Nanobody variants against CpcD

The target is CpcD from the Terrabacteria group: MPSIESPVQICCPRLPLAIYREVRAHLRQVEGVEVELLPQMSLQFDYLQSQVGGIDIRYTQAATTQSVERVGQILAYYGDRYGSWQAI

The starting nanobody, numbered sequentially along its chain, is: EVQLVESGGGLVQPGGSLRLSCAASGFTIIFYSMSWVRQAPGKGLEWIGRIISTGVTSYNPSLQSLVTISRDNSKNTLYLQMNSLRAEDTATYYCARGSRTSSRVLAYWGQGTTVTVSS

In silico complex, binder last:
Amino acid sequence: MPSIESPVQICCPRLPLAIYREVRAHLRQVEGVEVELLPQMSLQFDYLQSQVGGIDIRYTQAATTQSVERVGQILAYYGDRYGSWQAI
Amino acid sequence: EVQLVESGGGLVQPGGSLRLSCAASGFTIIFYSMSWVRQAPGKGLEWIGRIISTGVTSYNPSLQSLVTISRDNSKNTLYLQMNSLRAEDTATYYCARGSRTSSRVLAYWGQGTTVTVSS
């Protein structure tokens, strides 16, 4: 199994919680991918800011090149609709 | 053996555009973060940007409007598109691979390709 960068942490600052949950569900269906939501660490409350600070993506030994490509495709779909992802 | 080979440098007129390539071997580029870094003559290293395994890109804010990082996974190649080039963009340009656990630690570097922007 080739070595793959892990963890990968990203955020979309204006992405609603419900959409973060949807993203997590889609990513978790990809073989070899473990996904958890990150807490919001901002001390400044903003109704327009997401209550989730980001998403943590980790690859297990079951992950393949297709796993990494599929993660990218899923993230691109949401990025196109809700705003660009940022690396944390 | 991990190897990164930059190409596409050369002489270009101010206002011109150039695309640099970084051919990678010994690893699969979509598994790692990949960065572009430059060094102008007599100056320190300046980070240009990176693309991480998910395809998410990040750029030096001062260069963001002028550069685009992309990759072609089938060719295992990283690209840097540069537009509206100026004399201060004259530099040696390097590609670099992040470590397995950090996109910010540039563990492997190419030898560089030189870009000269001059009338």

All structures and binding outcomes here come from computation, and none from measurement.

Round 1. F31→L, in CDR1, is predicted to be neutral relative to the starting design. F31 lies against target P2, I4, T65 and V68, and its backbone hydrogen-bonds to that of target E5. Leucine gives up P2 and T65 but keeps the rest, which appears to be enough. The starting design remains the incumbent.

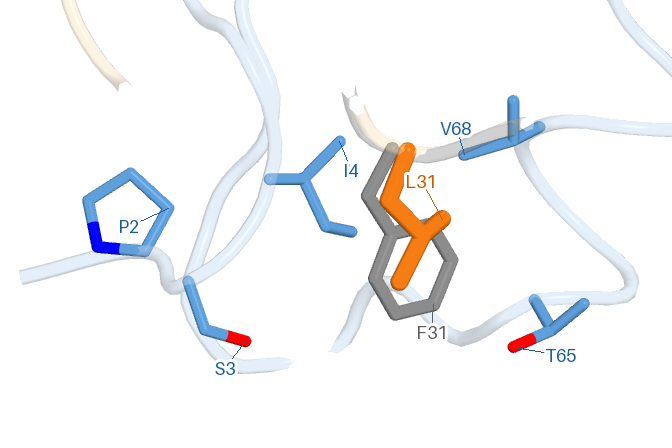
F31→L beside target P2, I4, T65 and V68, with the old side chain in gray, the new one in orange and target residues in blue. The close-ups each come from a single predicted structure, whose polar contacts are dashed; the text counts only contacts that most of the models share.

Round 2. S33→R, in CDR1, is disfavored by the calculation and is dropped. S33 hydrogen-bonds through its backbone to target E5. A positive charge near a glutamate might seem attractive, but the variant cannot be placed reliably on the target. Arginine may simply be too long for this position.

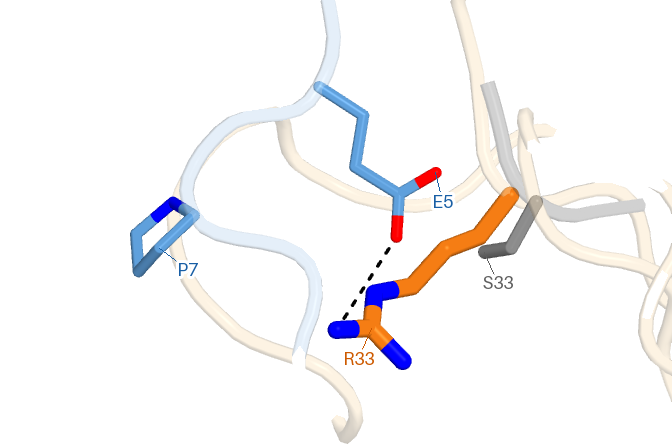
S33→R with target E5 and P7.

Round 3. I52→L, in CDR2, is predicted to bind much more tightly. Isoleucine only grazes target E5, V8, I10 and A87, whereas leucine settles against A87. Binder V56 trades target A87 for I10, and binder Y32 adds a hydrogen bond to target S3. Moving the side-chain branch one carbon outward probably lets the same nonpolar bulk fit this surface better. The variant becomes the incumbent.

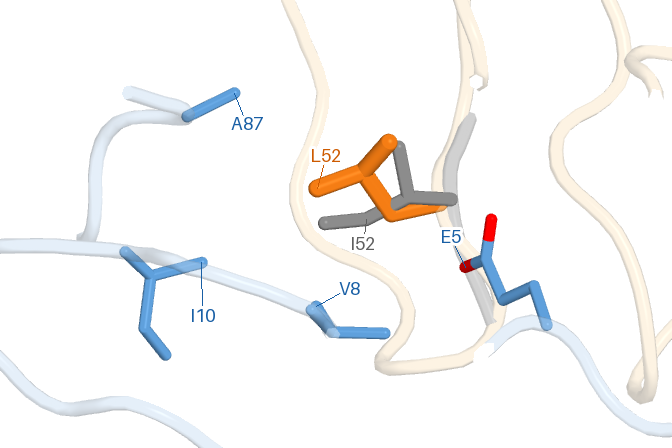
I52→L among target E5, V8, I10 and A87.

Round 4. R100→F, in CDR3, brings a large predicted loss. The main-chain hydrogen bond with target S6 survives, and the ring adds contact with target S3. However, binder Y32 loses a hydrogen bond to S3, and binder R104 loses its bond to the backbone of target I88. The new packing seems a poor exchange for these polar links, so R100 stays.

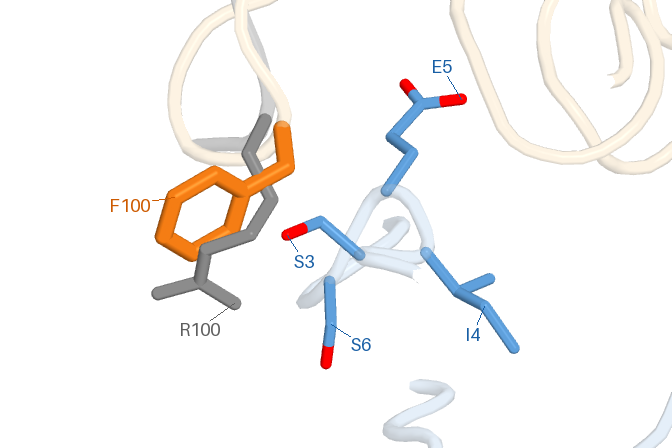
R100→F alongside target S3, I4, E5 and S6.

Round 5. T54→W, in CDR2, is computed to be strongly unfavorable. In the incumbent, threonine rests against L75 on the target helix. The tryptophan variant yields no trustworthy model of the complex, so its contacts are unknown. The surface here is nonpolar, but it may have no room for an indole ring.

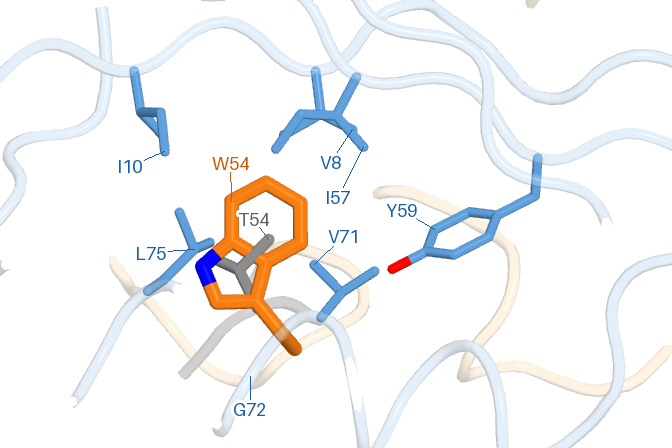
T54→W near target V8, I10, I57, Y59, V71 and L75.

Round 6. With T54→Y, the nanobody is predicted to bind far more weakly than the incumbent. Tyrosine retains a hydroxyl but carries it at the far end of a ring. Again the binding mode is uncertain, and the likeliest reading is that an aromatic residue cannot reproduce the compact fit of threonine against target L75. T54 is retained.

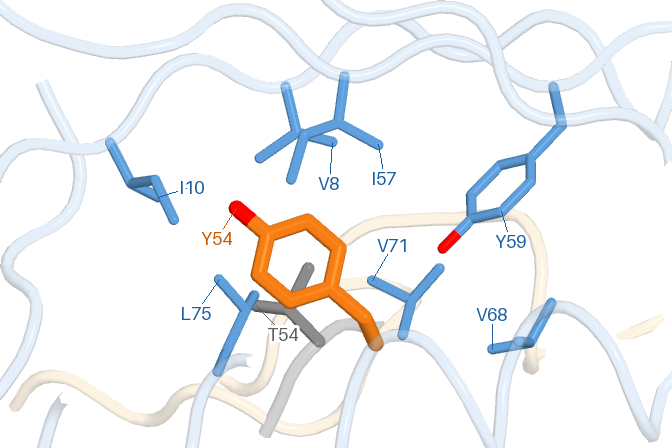
T54→Y near target V8, I57, Y59, V68, V71 and L75.

Round 7. The calculation strongly disfavors I30→W, in CDR1. Isoleucine leans on V68 and E69 of the target helix, while the tryptophan variant finds no dependable placement. A broad, rigid ring could keep the loop from seating against the helix, though no contacts are available to confirm this. The incumbent stands.

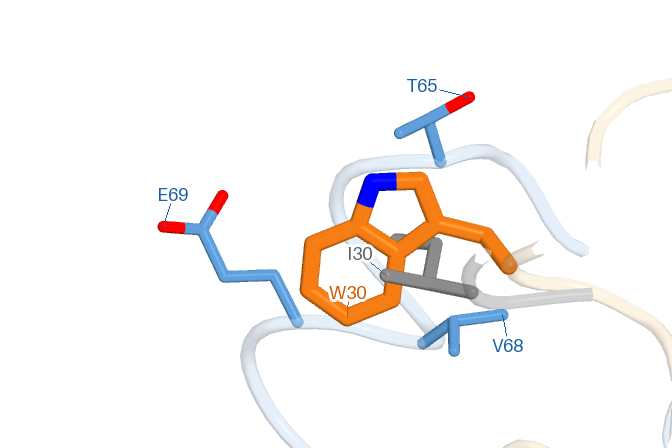
I30→W with target T65, V68 and E69.

Round 8. S53→Y, in CDR2, is predicted to be highly deleterious and is discarded. Serine sits against target E5 and hydrogen-bonds to it through both backbone and side chain. No credible complex emerges with tyrosine. Its hydroxyl lies much farther from the backbone, so it probably cannot make the same close pairing.

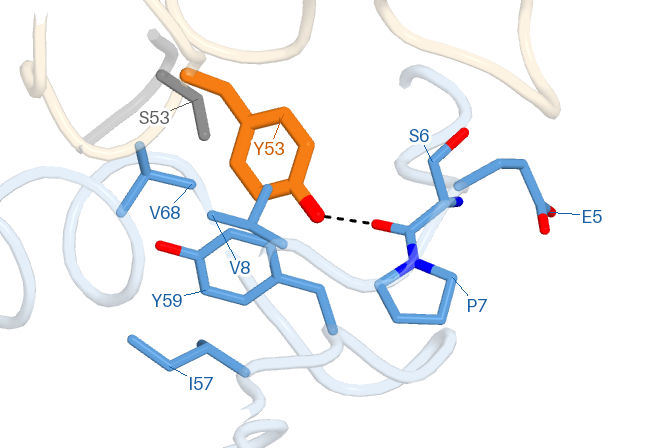
S53→Y amid target E5, S6, P7, V8, Y59 and V68.

Round 9. T101→V, in CDR3, gives a predicted loss. Threonine only brushes target S6, and valine, with a methyl in place of the hydroxyl, is similarly peripheral to S6 and P7. The larger changes lie elsewhere: binder R100 gains a hydrogen bond to target S3, but binder S53 loses its hydrogen bonds and packing with target E5. That may account for the cost, although the local contacts do not show how the effect reaches CDR2. T101 stays.

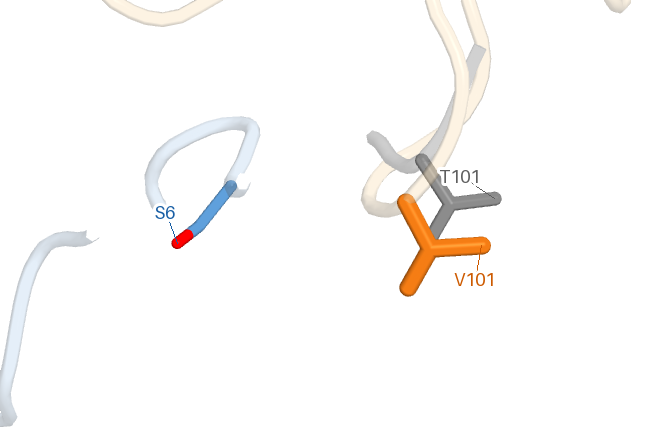
T101→V next to target S6.

Round 10. Y32→M, in CDR1, is favored by the calculation. Tyrosine directs its packing and hydrogen bonds at target S3. Methionine gives these up and lies along target I4 and E5, while binder F31 picks up contact with S3. A flexible, nonpolar chain seems to follow this N-terminal stretch well enough to outweigh the lost bonds. The incumbent now carries Y32→M + I52→L.

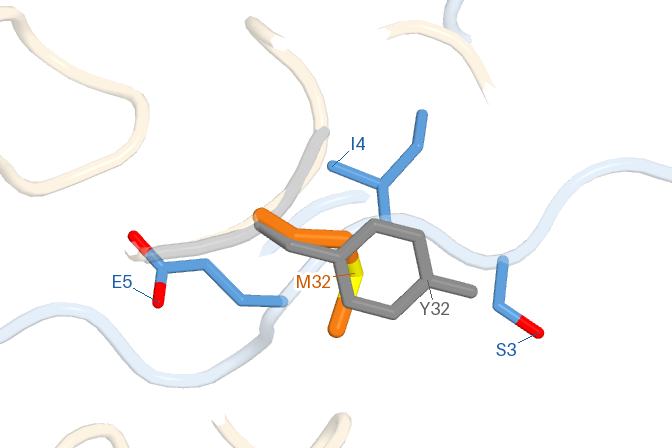
Y32→M along target S3, I4 and E5.

Round 11. S33→K is predicted to bind much more weakly and is set aside. Lysine preserves the backbone hydrogen bond to target E5 but forms no salt bridge with it. Binder R100 gains contact with target I4, while binder M32 comes away from E5 and binder R104 loses its bond to the backbone of target I88. Together with round 2, this suggests that a long cationic side chain at position 33 disturbs the interface without profiting from the nearby charge.

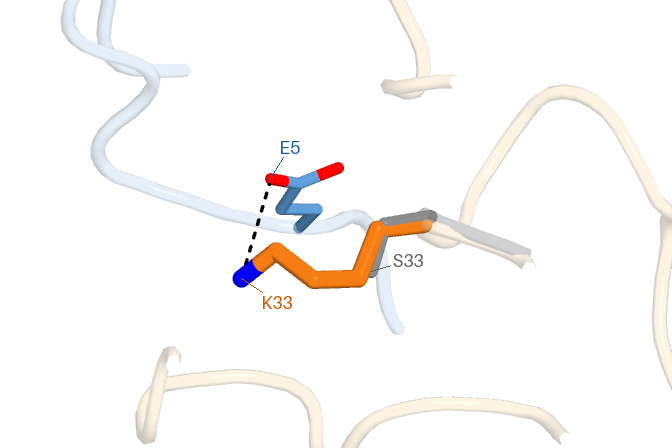
S33→K beside target E5.

Round 12. S53→G produces a large predicted loss, and the incumbent is unchanged. Glycine removes the hydroxyl that bonds to target E5 and makes the CDR2 backbone more flexible; the resulting model is too uncertain to interpret. Since tyrosine also fares badly, the position appears to need both the small size and the polar group of serine.

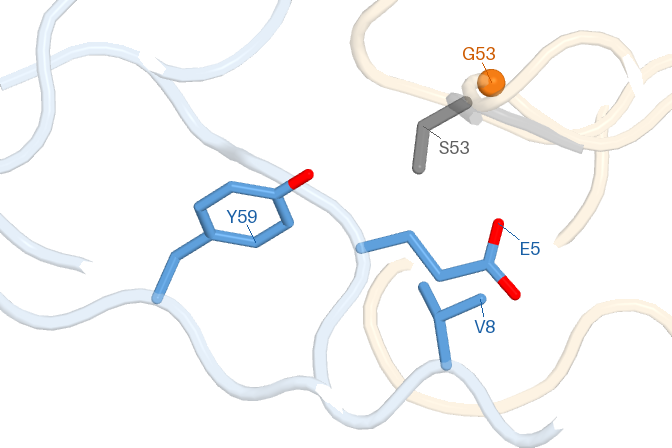
S53→G with target E5, V8 and Y59.

Round 13. T54→S is strongly disfavored by the calculation. In the present incumbent, threonine touches both V8 and L75 of the target. Serine keeps the hydroxyl and lacks only the methyl, yet the variant has no well-defined position on the target. With rounds 5 and 6, this points to a snug nonpolar space that the methyl fills and a ring overfills. T54 is kept.

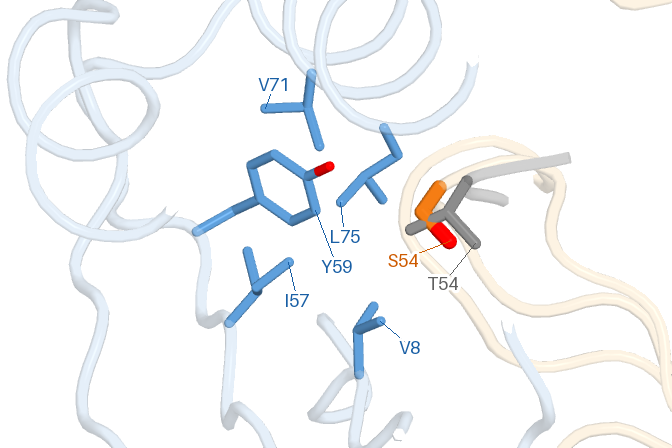
T54→S near target V8, I57, Y59, V71 and L75.

Round 14. S58→A, in CDR2, leaves predicted binding essentially unchanged. Either residue makes only glancing contact with target A87, so the hydroxyl probably contributes little. Binder F31 loses its contact with target S3 at no evident cost. The edit is not carried forward.

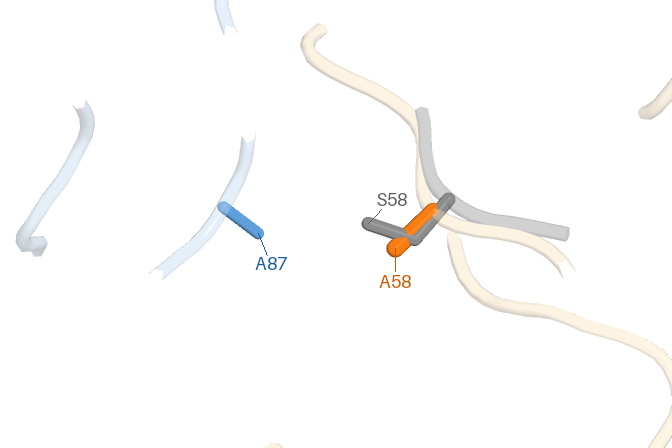
S58→A next to target A87.

Round 15. F31→L, now made on the Y32→M + I52→L incumbent, is a predicted gain. Leucine lets go of target S3 but holds P2, I4, T65 and V68, along with the main-chain bond to E5. Binder M32 takes over S3, binder S33 adds a side-chain hydrogen bond to E5, and binder I30 shifts from target V68 to T65. The same edit is neutral in round 1, so its value seems to depend on the surrounding residues, most plausibly the adjacent M32. This variant becomes the incumbent.

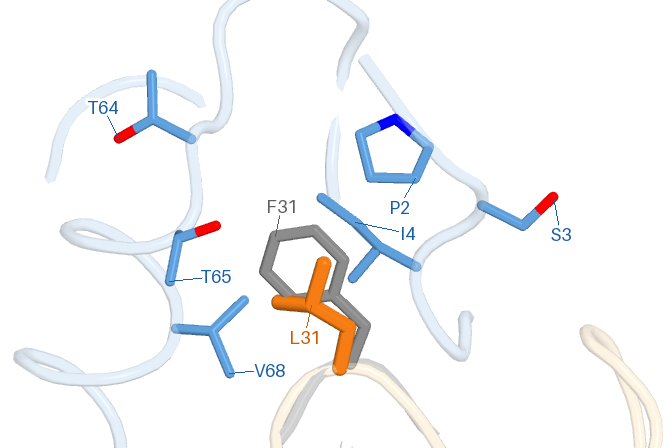
F31→L among target P2, S3, I4, T65 and V68.

Round 16. L52→S is computed to be highly unfavorable. Serine gives up the packing against target A87 and merely skims E5. In CDR1, binder M32 loses contact with E5, and binder S33 loses its hydrogen bonds to that residue. The nonpolar bulk of leucine may therefore support the neighboring loop as well as cover the target. L52 stays.

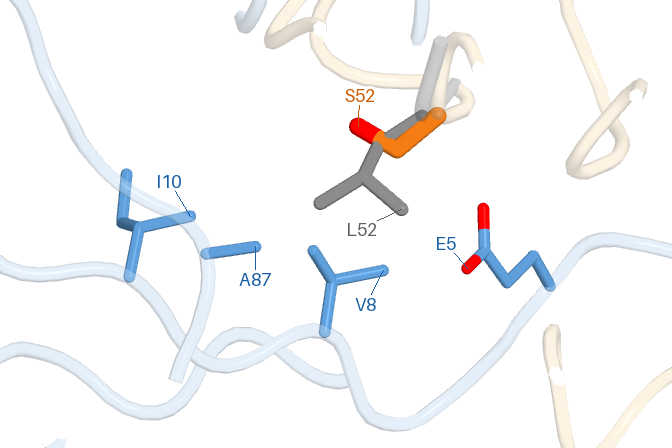
L52→S among target E5, V8, I10 and A87.

Round 17. L31→W is predicted to weaken binding sharply. Tryptophan keeps target I4 and the main-chain bond to E5, reaches S3 and hydrogen-bonds to T65, but it no longer packs with P2, T65 or V68. Binder I30 regains V68, while binder M32 loses S3 and binder S33 loses its side-chain bond to E5. The indole appears too large to nest between the target's N-terminal segment and its helix, and L31 is retained.

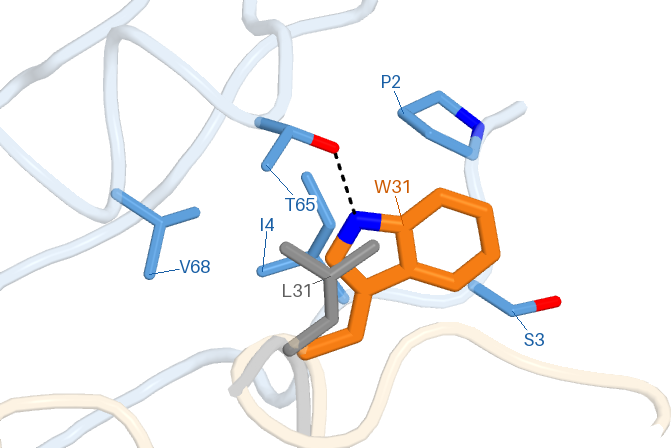
L31→W with target P2, S3, I4, T65 and V68.

Round 18. S53→Q comes out as a large predicted loss. Glutamine reaches target V8 and V68 and bonds to the backbone of E5, but it gives up serine's close pairing with that glutamate. Binder S103 gains a backbone hydrogen bond to E5, while binder I30 and M32 lose target T65 and I4, respectively. The added contacts apparently cannot replace the short-range geometry of serine, and the incumbent stands.

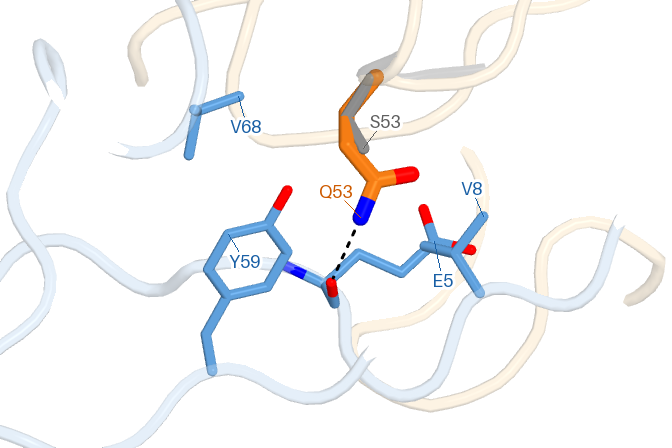
S53→Q near target E5, V8, Y59 and V68.

The best design overall is the incumbent from round 15, F31→L + Y32→M + I52→L. It is predicted to bind much more tightly than the start, and its interface is modelled with confidence.

Its sequence is: EVQLVESGGGLVQPGGSLRLSCAASGFTIILMSMSWVRQAPGKGLEWIGRILSTGVTSYNPSLQSLVTISRDNSKNTLYLQMNSLRAEDTATYYCARGSRTSSRVLAYWGQGTTVTVSS

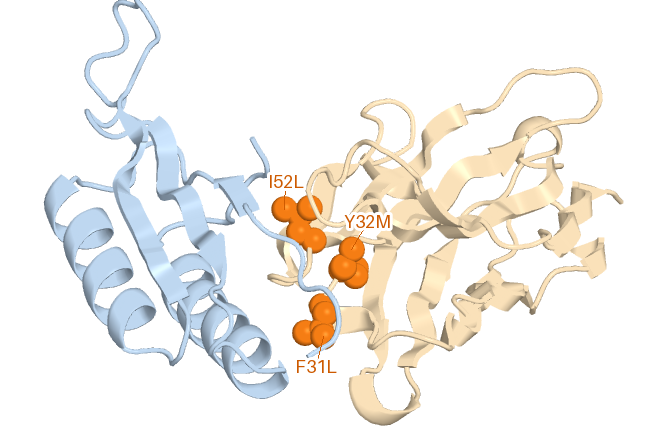
The whole complex, with CpcD in pale blue, the nanobody in pale orange and the side chains of F31→L + Y32→M + I52→L as orange spheres.

The predictions favor a binder built around target E5 and the N-terminal segment that carries it. The backbones of binder L31, S33 and S53 hydrogen-bond to E5, as do the serine hydroxyls, and serine is preferred over every alternative tried at 33 and 53. Flexible methionine at 32 follows target S3 to E5. Binder R100 pairs with the backbone of target S6 and is strongly preferred to phenylalanine.

Around this polar center, the calculations favor nonpolar groups of moderate size and specific shape. Isoleucine at 30 meets the target helix, and leucine at 31 bridges that helix and the N-terminal segment, with an advantage seen only in the design carrying M32 and L52. In CDR2, leucine at 52 covers target A87, threonine at 54 fits against V8 and L75, and V56, which is never varied, lies on I10, W85 and Q86. Binder position 58 is peripheral and tolerates alanine.

The predictions argue against tryptophan at 30 or 31, aromatic rings at 53, 54 or 100, long cationic residues at 33, glutamine at 53 and valine at 101. They also disfavor trimming the side chains at 52, 53 or 54. In these models, new contacts do not make up for disrupting the serine hydrogen bonds to target E5.